The target is a pentapeptide repeat protein from Pseudomonadota: MQVQIDSQTFDRTLPSTTGWEENSFWYCTFTGLNEEGGSIDSAFLSCKFAHCEWYWGLFNMAVFVGVKFTDCTFRGTSFAGCKFVECEFVRCHFTTDNLGGSCSFNDTRWYSCSQSGTRGIEHVFKDAF

The starting antibody Fv, with heavy (HC) and light (LC) chains each numbered sequentially: VH: QVQLQESGPGLVKPSETLSLTCTVSGFNITNQTWHWVRQAPGKGLEWLGVIKGPDKALYNTPFTSRLTISVDTSKNQFSLKLSSVTAADTAVYYCARFRSSYFDHWGQGTLVTVSS VL: EIVLTQSPDFQSVTPKEKVTITCRASQSVESKLHWYQQKPDQSPKLLIKHASNLVSGIPSRFSGSGSGTDFTLTINSLEAEDAATYYCQQSRGLLRTFGQGTKLEIK

Modelled complex:
């Protein structure tokens, strides 16, 4: 069941009543998250992510509209069927896991996104920006 | 609705390779992480490893030298191979889908006996 | 590796009584702790996600609580069909681990 979560701030962790599955986050701020594995299949509208890291994750058909990522790191993380609409990536890093595995993007669409100081997303830069 | 079904030989000789396949229906295998978990008779659940679409597998520490998990996207299947088996590898083997933090769908399990 | 230790290993219980099972993590798993029920010859079934969130379709007599390192699964007014083995599982670490299990039998 999808729940709309509005104007919340999450520092370092999500509370026990909140997960990444089938939720809708509106005007939320996520700071200092350090996530390992798992799937993220929520929608994010007008959210901000700062200093967050995902290690070996899967963003599965997740939707990001008007979202800003600042100083976030994605290590060996896969994006499958995702949509990024009018998102901004500032000083983000898309890099390898401890076994040398790169991030991947399958069936992921990008619309009017921008970046500055972001590394490891070169093939997306050619196709989406 | 997602369904998972394990298949493969129920009996394997010591030192040989245990080989199982999980057939996934109702969901595209490339959009989730897929796990193998086993349970020795009368014992608890033991996580073996995961595969993330066609990209990467990660194995529990005791199995890193013997375990291979792979995907066949054309058949919507993922597979397990465990080499050099012993009687200690006798267990019910489950395939499972991992949702964000937990296993939300499990196969029925298949017993594999390692015996001469 | 994050080790999960359940207590008790085994409990023989009378129907309609309250049952409490604990799970302790060797380090904080935040609220990333989930509970499963496994009946004989069946695959595990998810009961509680994120420490305290009851899964749709699971009877309300089941509840979960805790965060960090100490977690509890409670069955209020035990039913005969609740005879099973119960497992906790953490998702804080990339290497997933389960508790050793707690077997409940009916007296």
């Amino acid at each position: 069941m999808q729940v709309q979560i509005d104007s919340q701030t999450f520092d370092r962790t999500l509370p026990s009543t909140t997960g990444w599955e089938e939720n809708s986050f509106w005007y939320c701020t996520f700071t200092g998250l350090n996530e390992e594995g798992g799937s993220i299949d929520s929608a994010f509208l007008s959210c901000k992510f700062a200093h967050c890291e995902w290690y070996w994750g899967l963003f599965n058909m997740a939707v990001f509209v008007g979202v800003k990522f600042t100083d976030c790191t994605f290590r060996g993380t896969s994006f499958a069927g995702c949509k990024f609409v009018e998102c901004e990536f500032v000083r983000c890093h898309f890099t390898t896991d401890n076994l040398g595995g790169s991030c991947s993007f399958n069936d992921t669409r990008w619309y009017s996104c921008s970046q500055s100081g972001t590394r490891g997303i070169e093939h997306v830069f050619k196709d989406a920006f | 609705q997602v369904q998972l079904q394990e298949s493969g030989p129920g009996l394997v000789k010591p030192s040989e390779t245990l080989s199982l396949t999980c057939t996934v229906s109702g969901f595209n295998i490339t959009n989730q992480t897929w796990h193998w978990v086993r349970q020795a008779p009368g014992k608890g659940l033991e996580w073996l490893g995961v595969i993330k679409g066609p990209d990467k597998a990660l194995y529990n520490t005791p199995f890193t030298s013997r375990l291979t998990i792979s995907v066949d996207t054309s058949k919507n299947q993922f597979s397990l191979k465990l080499s050099s088996v012993t009687a200690a590898d006798t267990a019910v083997y489950y395939c499972a889908r991992f949702r964000s933090s937990y296993f939300d769908h499990w196969g029925q399990g298949t017993l594999v006996t390692v015996s001469s | 590796e994050i080790v999960l230790t359940q207590s008790p290993d085994f409990q023989s219980v009378t129907p309609k009584e309250k049952v409490t099972i604990t799970c302790r993590a060797s380090q904080s798993v935040e609220s990333k702790l989930h509970w499963y029920q496994q009946k004989p010859d069946q695959s595990p079934k998810l009961l509680i996600k994120h420490a305290s969130n009851l899964v749709s379709g699971i009877p309300s007599r089941f509840s979960g609580s805790g965060s960090g390192t100490d977690f509890t699964l409670t069955i209020n007014s035990l039913e005969a069909e609740d005879a099973a083995t119960y497992y906790c599982q953490q998702s804080r670490g990339l290497l997933r681990t389960f508790g050793q299990g707690t077997k409940l039998e009916i007296k």

All structures and binding changes are computational predictions, not measurements.

## Trial 1: HC 31, HC 99 and LC 96

Scoring of HC N31->T/HC R99->G/LC R96->Y places predicted binding far below that of the parent sequence, the best design so far. HC R99 forms salt bridges with target E22 and D41, which glycine cannot replace. HC N31 and LC R96 hydrogen-bond with target N60 and E36, respectively. Losing two positive charges beside an acidic surface is a plausible cause, but the variant has no reliable pose to confirm it.

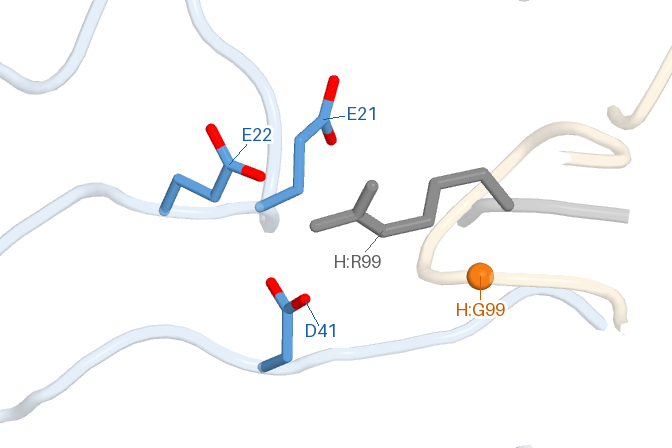
HC R99->G near target E21, E22 and D41, with the old side chain gray, the new one orange and target residues blue. Each close-up shows one of several predicted models, with close polar atoms joined by dashes; a bond that most other predictions lack is treated as absent in the text.

## Trial 2: HC 51

For HC I51->V, the predicted change in binding is a decrease. The isoleucine only grazes target W56, and the variant cannot be placed with confidence, so the contacts do not explain the loss.

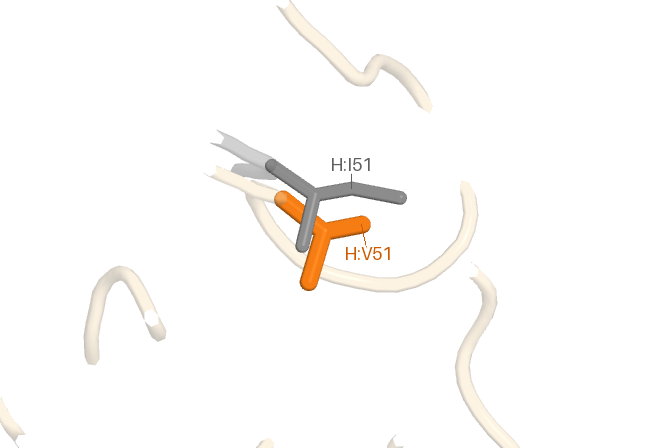
HC I51->V, with no target residue close enough to draw.

## Trial 3: HC 33, HC 99 and LC 92

Following HC T33->Y/HC R99->K/LC R92->I, modelled affinity turns out much lower. Isoleucine cannot keep the salt bridge from LC R92 to target E36, and tyrosine may crowd the spot where HC T33 rests against target L58. Lysine preserves the charge at HC 99 but may span target E22 and D41 less well. The pose is uncertain, and these effects cannot be separated.

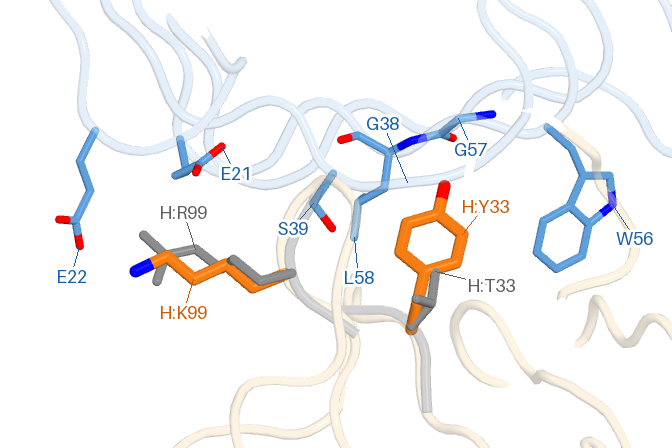
HC T33->Y/HC R99->K, overlaid on the parent pose near target E21, E22 and L58.

## Trial 4: LC 32

LC K32->Q ranks far below the parent sequence in predicted binding. The lysine pairs with target E35, whereas glutamine offers hydrogen bonds but no charge. Although no dependable pose emerges, this single edit suggests that the salt bridge matters.

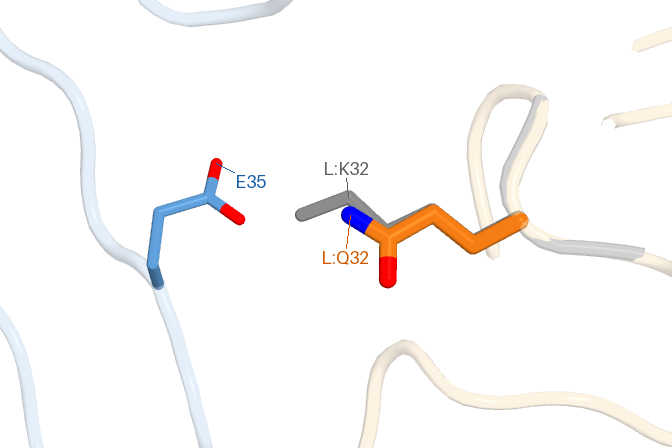
LC K32->Q, overlaid on the parent pose beside target E35.

## Trial 5: LC 94

LC L94->D brings a large decrease in computed binding. The leucine lies against target E36, Y55 and W56, and its backbone hydrogen-bonds to E36. The new geometry is unresolved, but aspartate probably both sacrifices nonpolar contact with the rings and repels the glutamate.

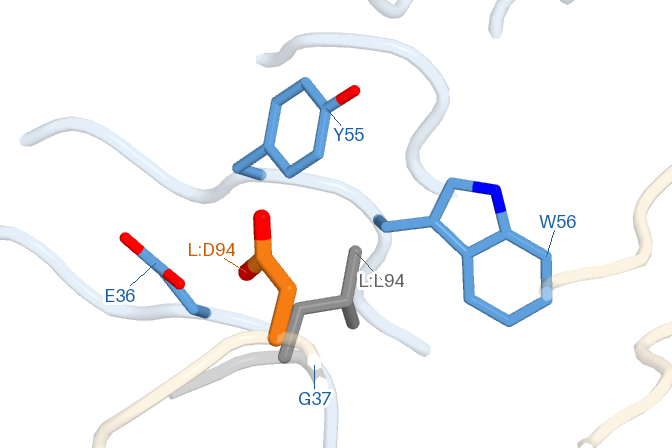
LC L94->D, overlaid on the parent pose near target E36, Y55 and W56.

## Trial 6: HC 31, HC 52 and HC 102

After HC N31->H/HC K52->F/HC Y102->R, predicted affinity is much lower. HC K52 donates hydrogen bonds to the target backbone at G57 and G76, which phenylalanine cannot do. The bonds from HC Y102 to target E21 and from the HC N31 backbone to target N60 may also suffer. With three edits and no trustworthy pose, the cause stays open.

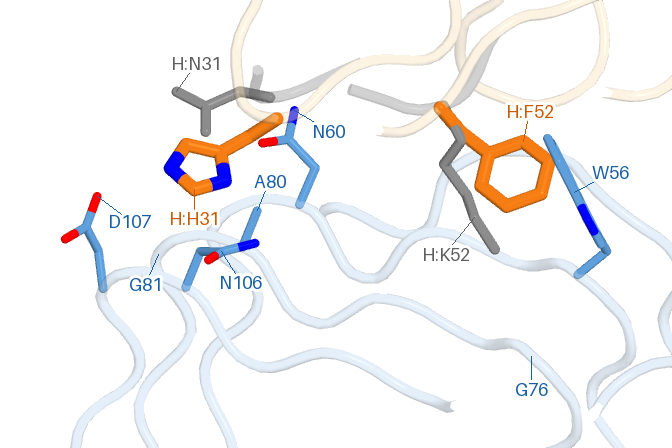
HC N31->H/HC K52->F, overlaid on the parent pose near target W56, N60 and G76.

## Trial 7: HC 50 and LC 32

Scoring puts HC V50->Y/LC K32->N far below the parent sequence in expected binding. Asparagine, like glutamine earlier, removes the charge facing target E35. Tyrosine may also be too large where HC V50 meets target W56, though the model settles on no clear arrangement.

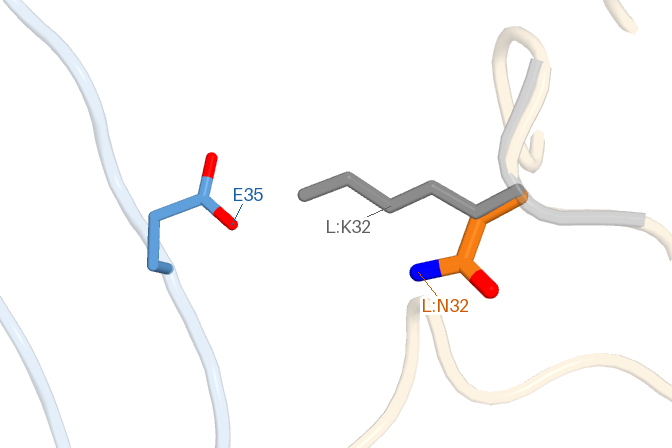
LC K32->N, overlaid on the parent pose beside target E35.

## Trial 8: HC 100, HC 102 and LC 94

For HC S100->Y/HC Y102->N/LC L94->Y, the prediction is a large decrease in binding. HC S100 and HC Y102 both hydrogen-bond to target E21, and enlarging one while shortening the other may spoil that fit. LC 94 also gains bulk where leucine meets target Y55 and W56. The variant's contacts are uncertain, and the starting design remains the parent sequence.

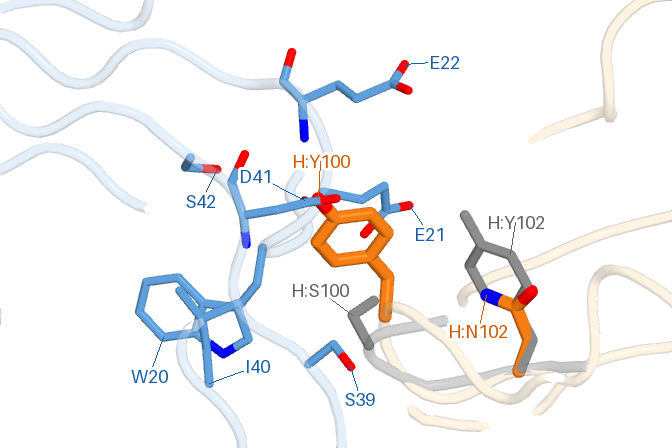
HC S100->Y/HC Y102->N, overlaid on the parent pose near target E21, S39 and D41.

## Trial 9: HC 33

Following HC T33->Q, modelled affinity turns out much higher. Where threonine rests against target L58, glutamine hydrogen-bonds to target S39 and the backbone of G37 and G38. HC S100 also gains a backbone-to-backbone bond with target S39. Glycines leave their backbone accessible, and the longer amide side chain appears well suited to reach it. The edit is carried forward.

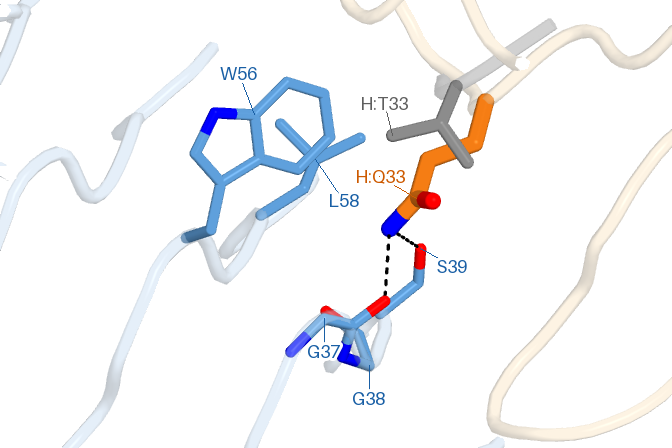
HC T33->Q with target G37, G38, S39, W56 and L58.

## Trial 10: HC 98 and LC 93

HC F98->L/LC G93->R ranks above the parent sequence in predicted binding. Leucine settles against target G38, which phenylalanine only brushes. The new arginine takes over the salt bridge to target E36 from LC R92, and HC Q33 loses its bond to target S39. Closer packing, a better-placed charge or both may account for the gain. Both edits are kept.

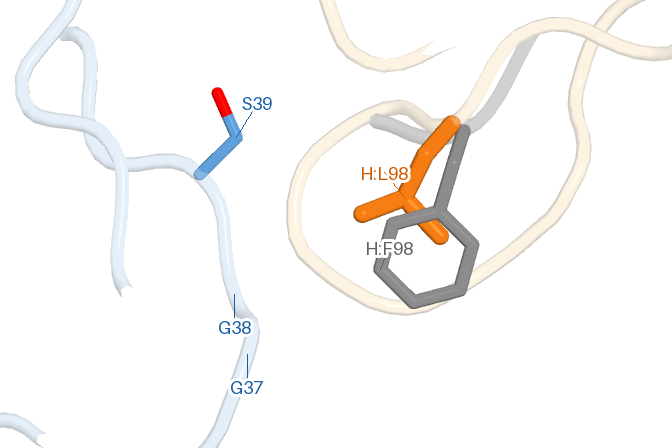
HC F98->L beside target G37, G38 and S39.

## Trial 11: HC 52, LC 53 and LC 91

HC K52->Q/LC N53->V/LC S91->G produces essentially no change in computed binding. Glutamine keeps the lysine's contacts with target W56, G57 and S78. HC K56 picks up the bond to target G76 and a salt bridge to D97, while releasing S102. Valine gives up the bond to the target S16 backbone, bonds to target G38 and T13 also lapse, and LC 91 stays marginal. Gains and losses may cancel, and the parent sequence stands.

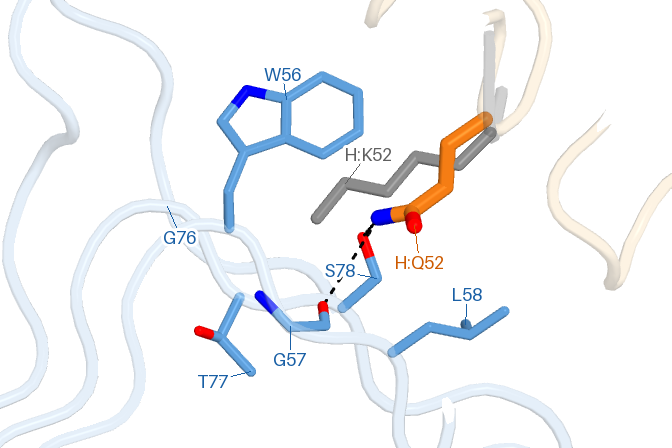
HC K52->Q among target W56, G57, L58, G76 and S78.

## Trial 12: HC 98 and LC 92

After HC L98->R/LC R92->P, predicted affinity is much lower. Arginine puts a long, charged side chain where leucine fits against target G38. Proline removes the arginine that now hydrogen-bonds to the target N34 backbone, and it may distort the loop. Either could be responsible, and no reliable pose distinguishes them. Neither edit is kept.

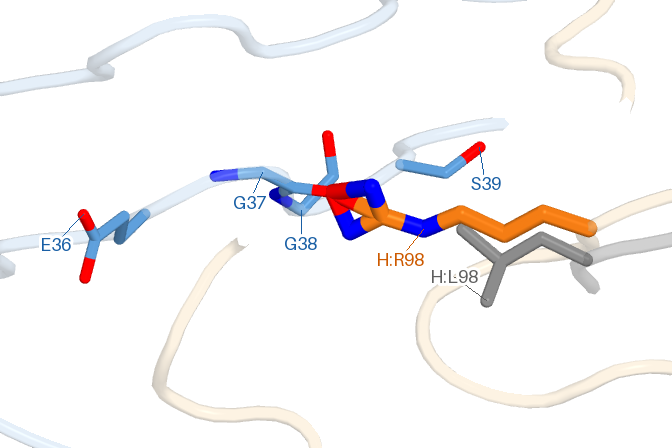
HC L98->R near target E36, G37, G38 and S39.

## Trial 13: HC 101 and LC 53

Scoring places HC S101->T/LC N53->V about level with the parent sequence in predicted binding. Threonine makes a faint new contact with target G38, while valine again forfeits the bond to target S16. The links from HC R99 to target D41 and from LC E30 to target T13 also disappear, apparently at little net cost. The parent sequence is retained.

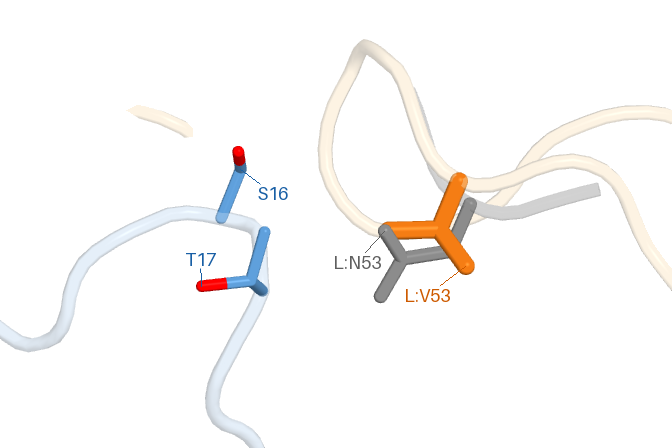
LC N53->V beside target S16 and T17.

## Trial 14: HC 30, HC 101 and LC 91

For HC T30->L/HC S101->T/LC S91->G, the predicted change in binding is an increase. The new residues only skim target A80, G38 and E36, respectively. Elsewhere, HC Q33 regains its bond to target S39 and LC L94 closes against target E36, while LC E30 loses its bond to target T13. The benefit may therefore be indirect, and no single edit can be credited. All three are kept.

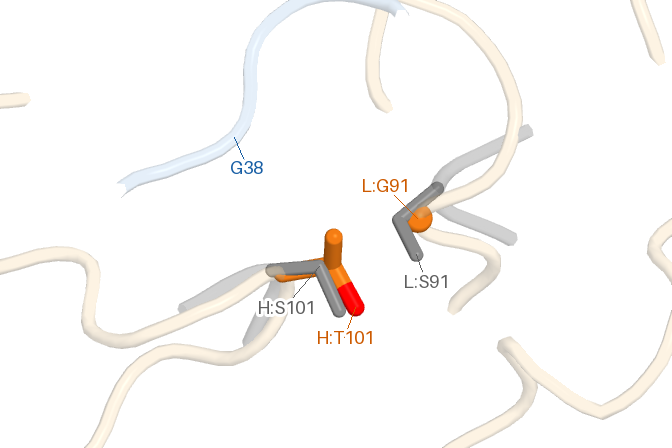
HC S101->T/LC S91->G with target G38.

## What the target favors

The best design carries HC T30->L/HC T33->Q/HC F98->L/HC S101->T/LC S91->G/LC G93->R. Its interface is confidently modelled, and its predicted binding is far stronger than that of the starting design.

Its sequence: VH: QVQLQESGPGLVKPSETLSLTCTVSGFNILNQQWHWVRQAPGKGLEWLGVIKGPDKALYNTPFTSRLTISVDTSKNQFSLKLSSVTAADTAVYYCARLRSTYFDHWGQGTLVTVSS VL: EIVLTQSPDFQSVTPKEKVTITCRASQSVESKLHWYQQKPDQSPKLLIKHASNLVSGIPSRFSGSGSGTDFTLTINSLEAEDAATYYCQQGRRLLRTFGQGTKLEIK

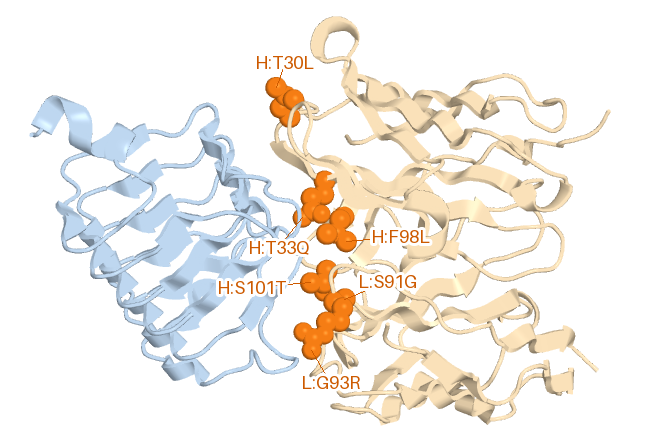
The final complex, with the target pale blue, the binder pale orange and side chains that differ from the start as orange spheres.

The predictions favor positive charges opposite the target's acids: LC K32 at E35, LC R93 at E36, HC R99 at E22 and D41, and LC K49 at E21. The hydroxyl-bearing HC S100 and HC Y102 also engage target E21. At the target's G37 to S39 loop, glutamine at HC 33 gives the clearest single gain, and leucine at HC 98 supplies close packing. Around target W56, the favored design keeps aliphatic side chains at HC V50 and LC L94, with a hydrogen-bond donor, lysine or possibly glutamine, at HC 52.

LC 53 appears tolerant of change. The predictions disfavor neutralizing LC K32, placing an acid at LC 94 and shortening HC I51. Less certainly, because the edits come in groups, they also disfavor aromatic bulk at HC 33, 50, 52 or 100, replacement of HC R99 or HC Y102, arginine at HC 98 and proline at LC 92.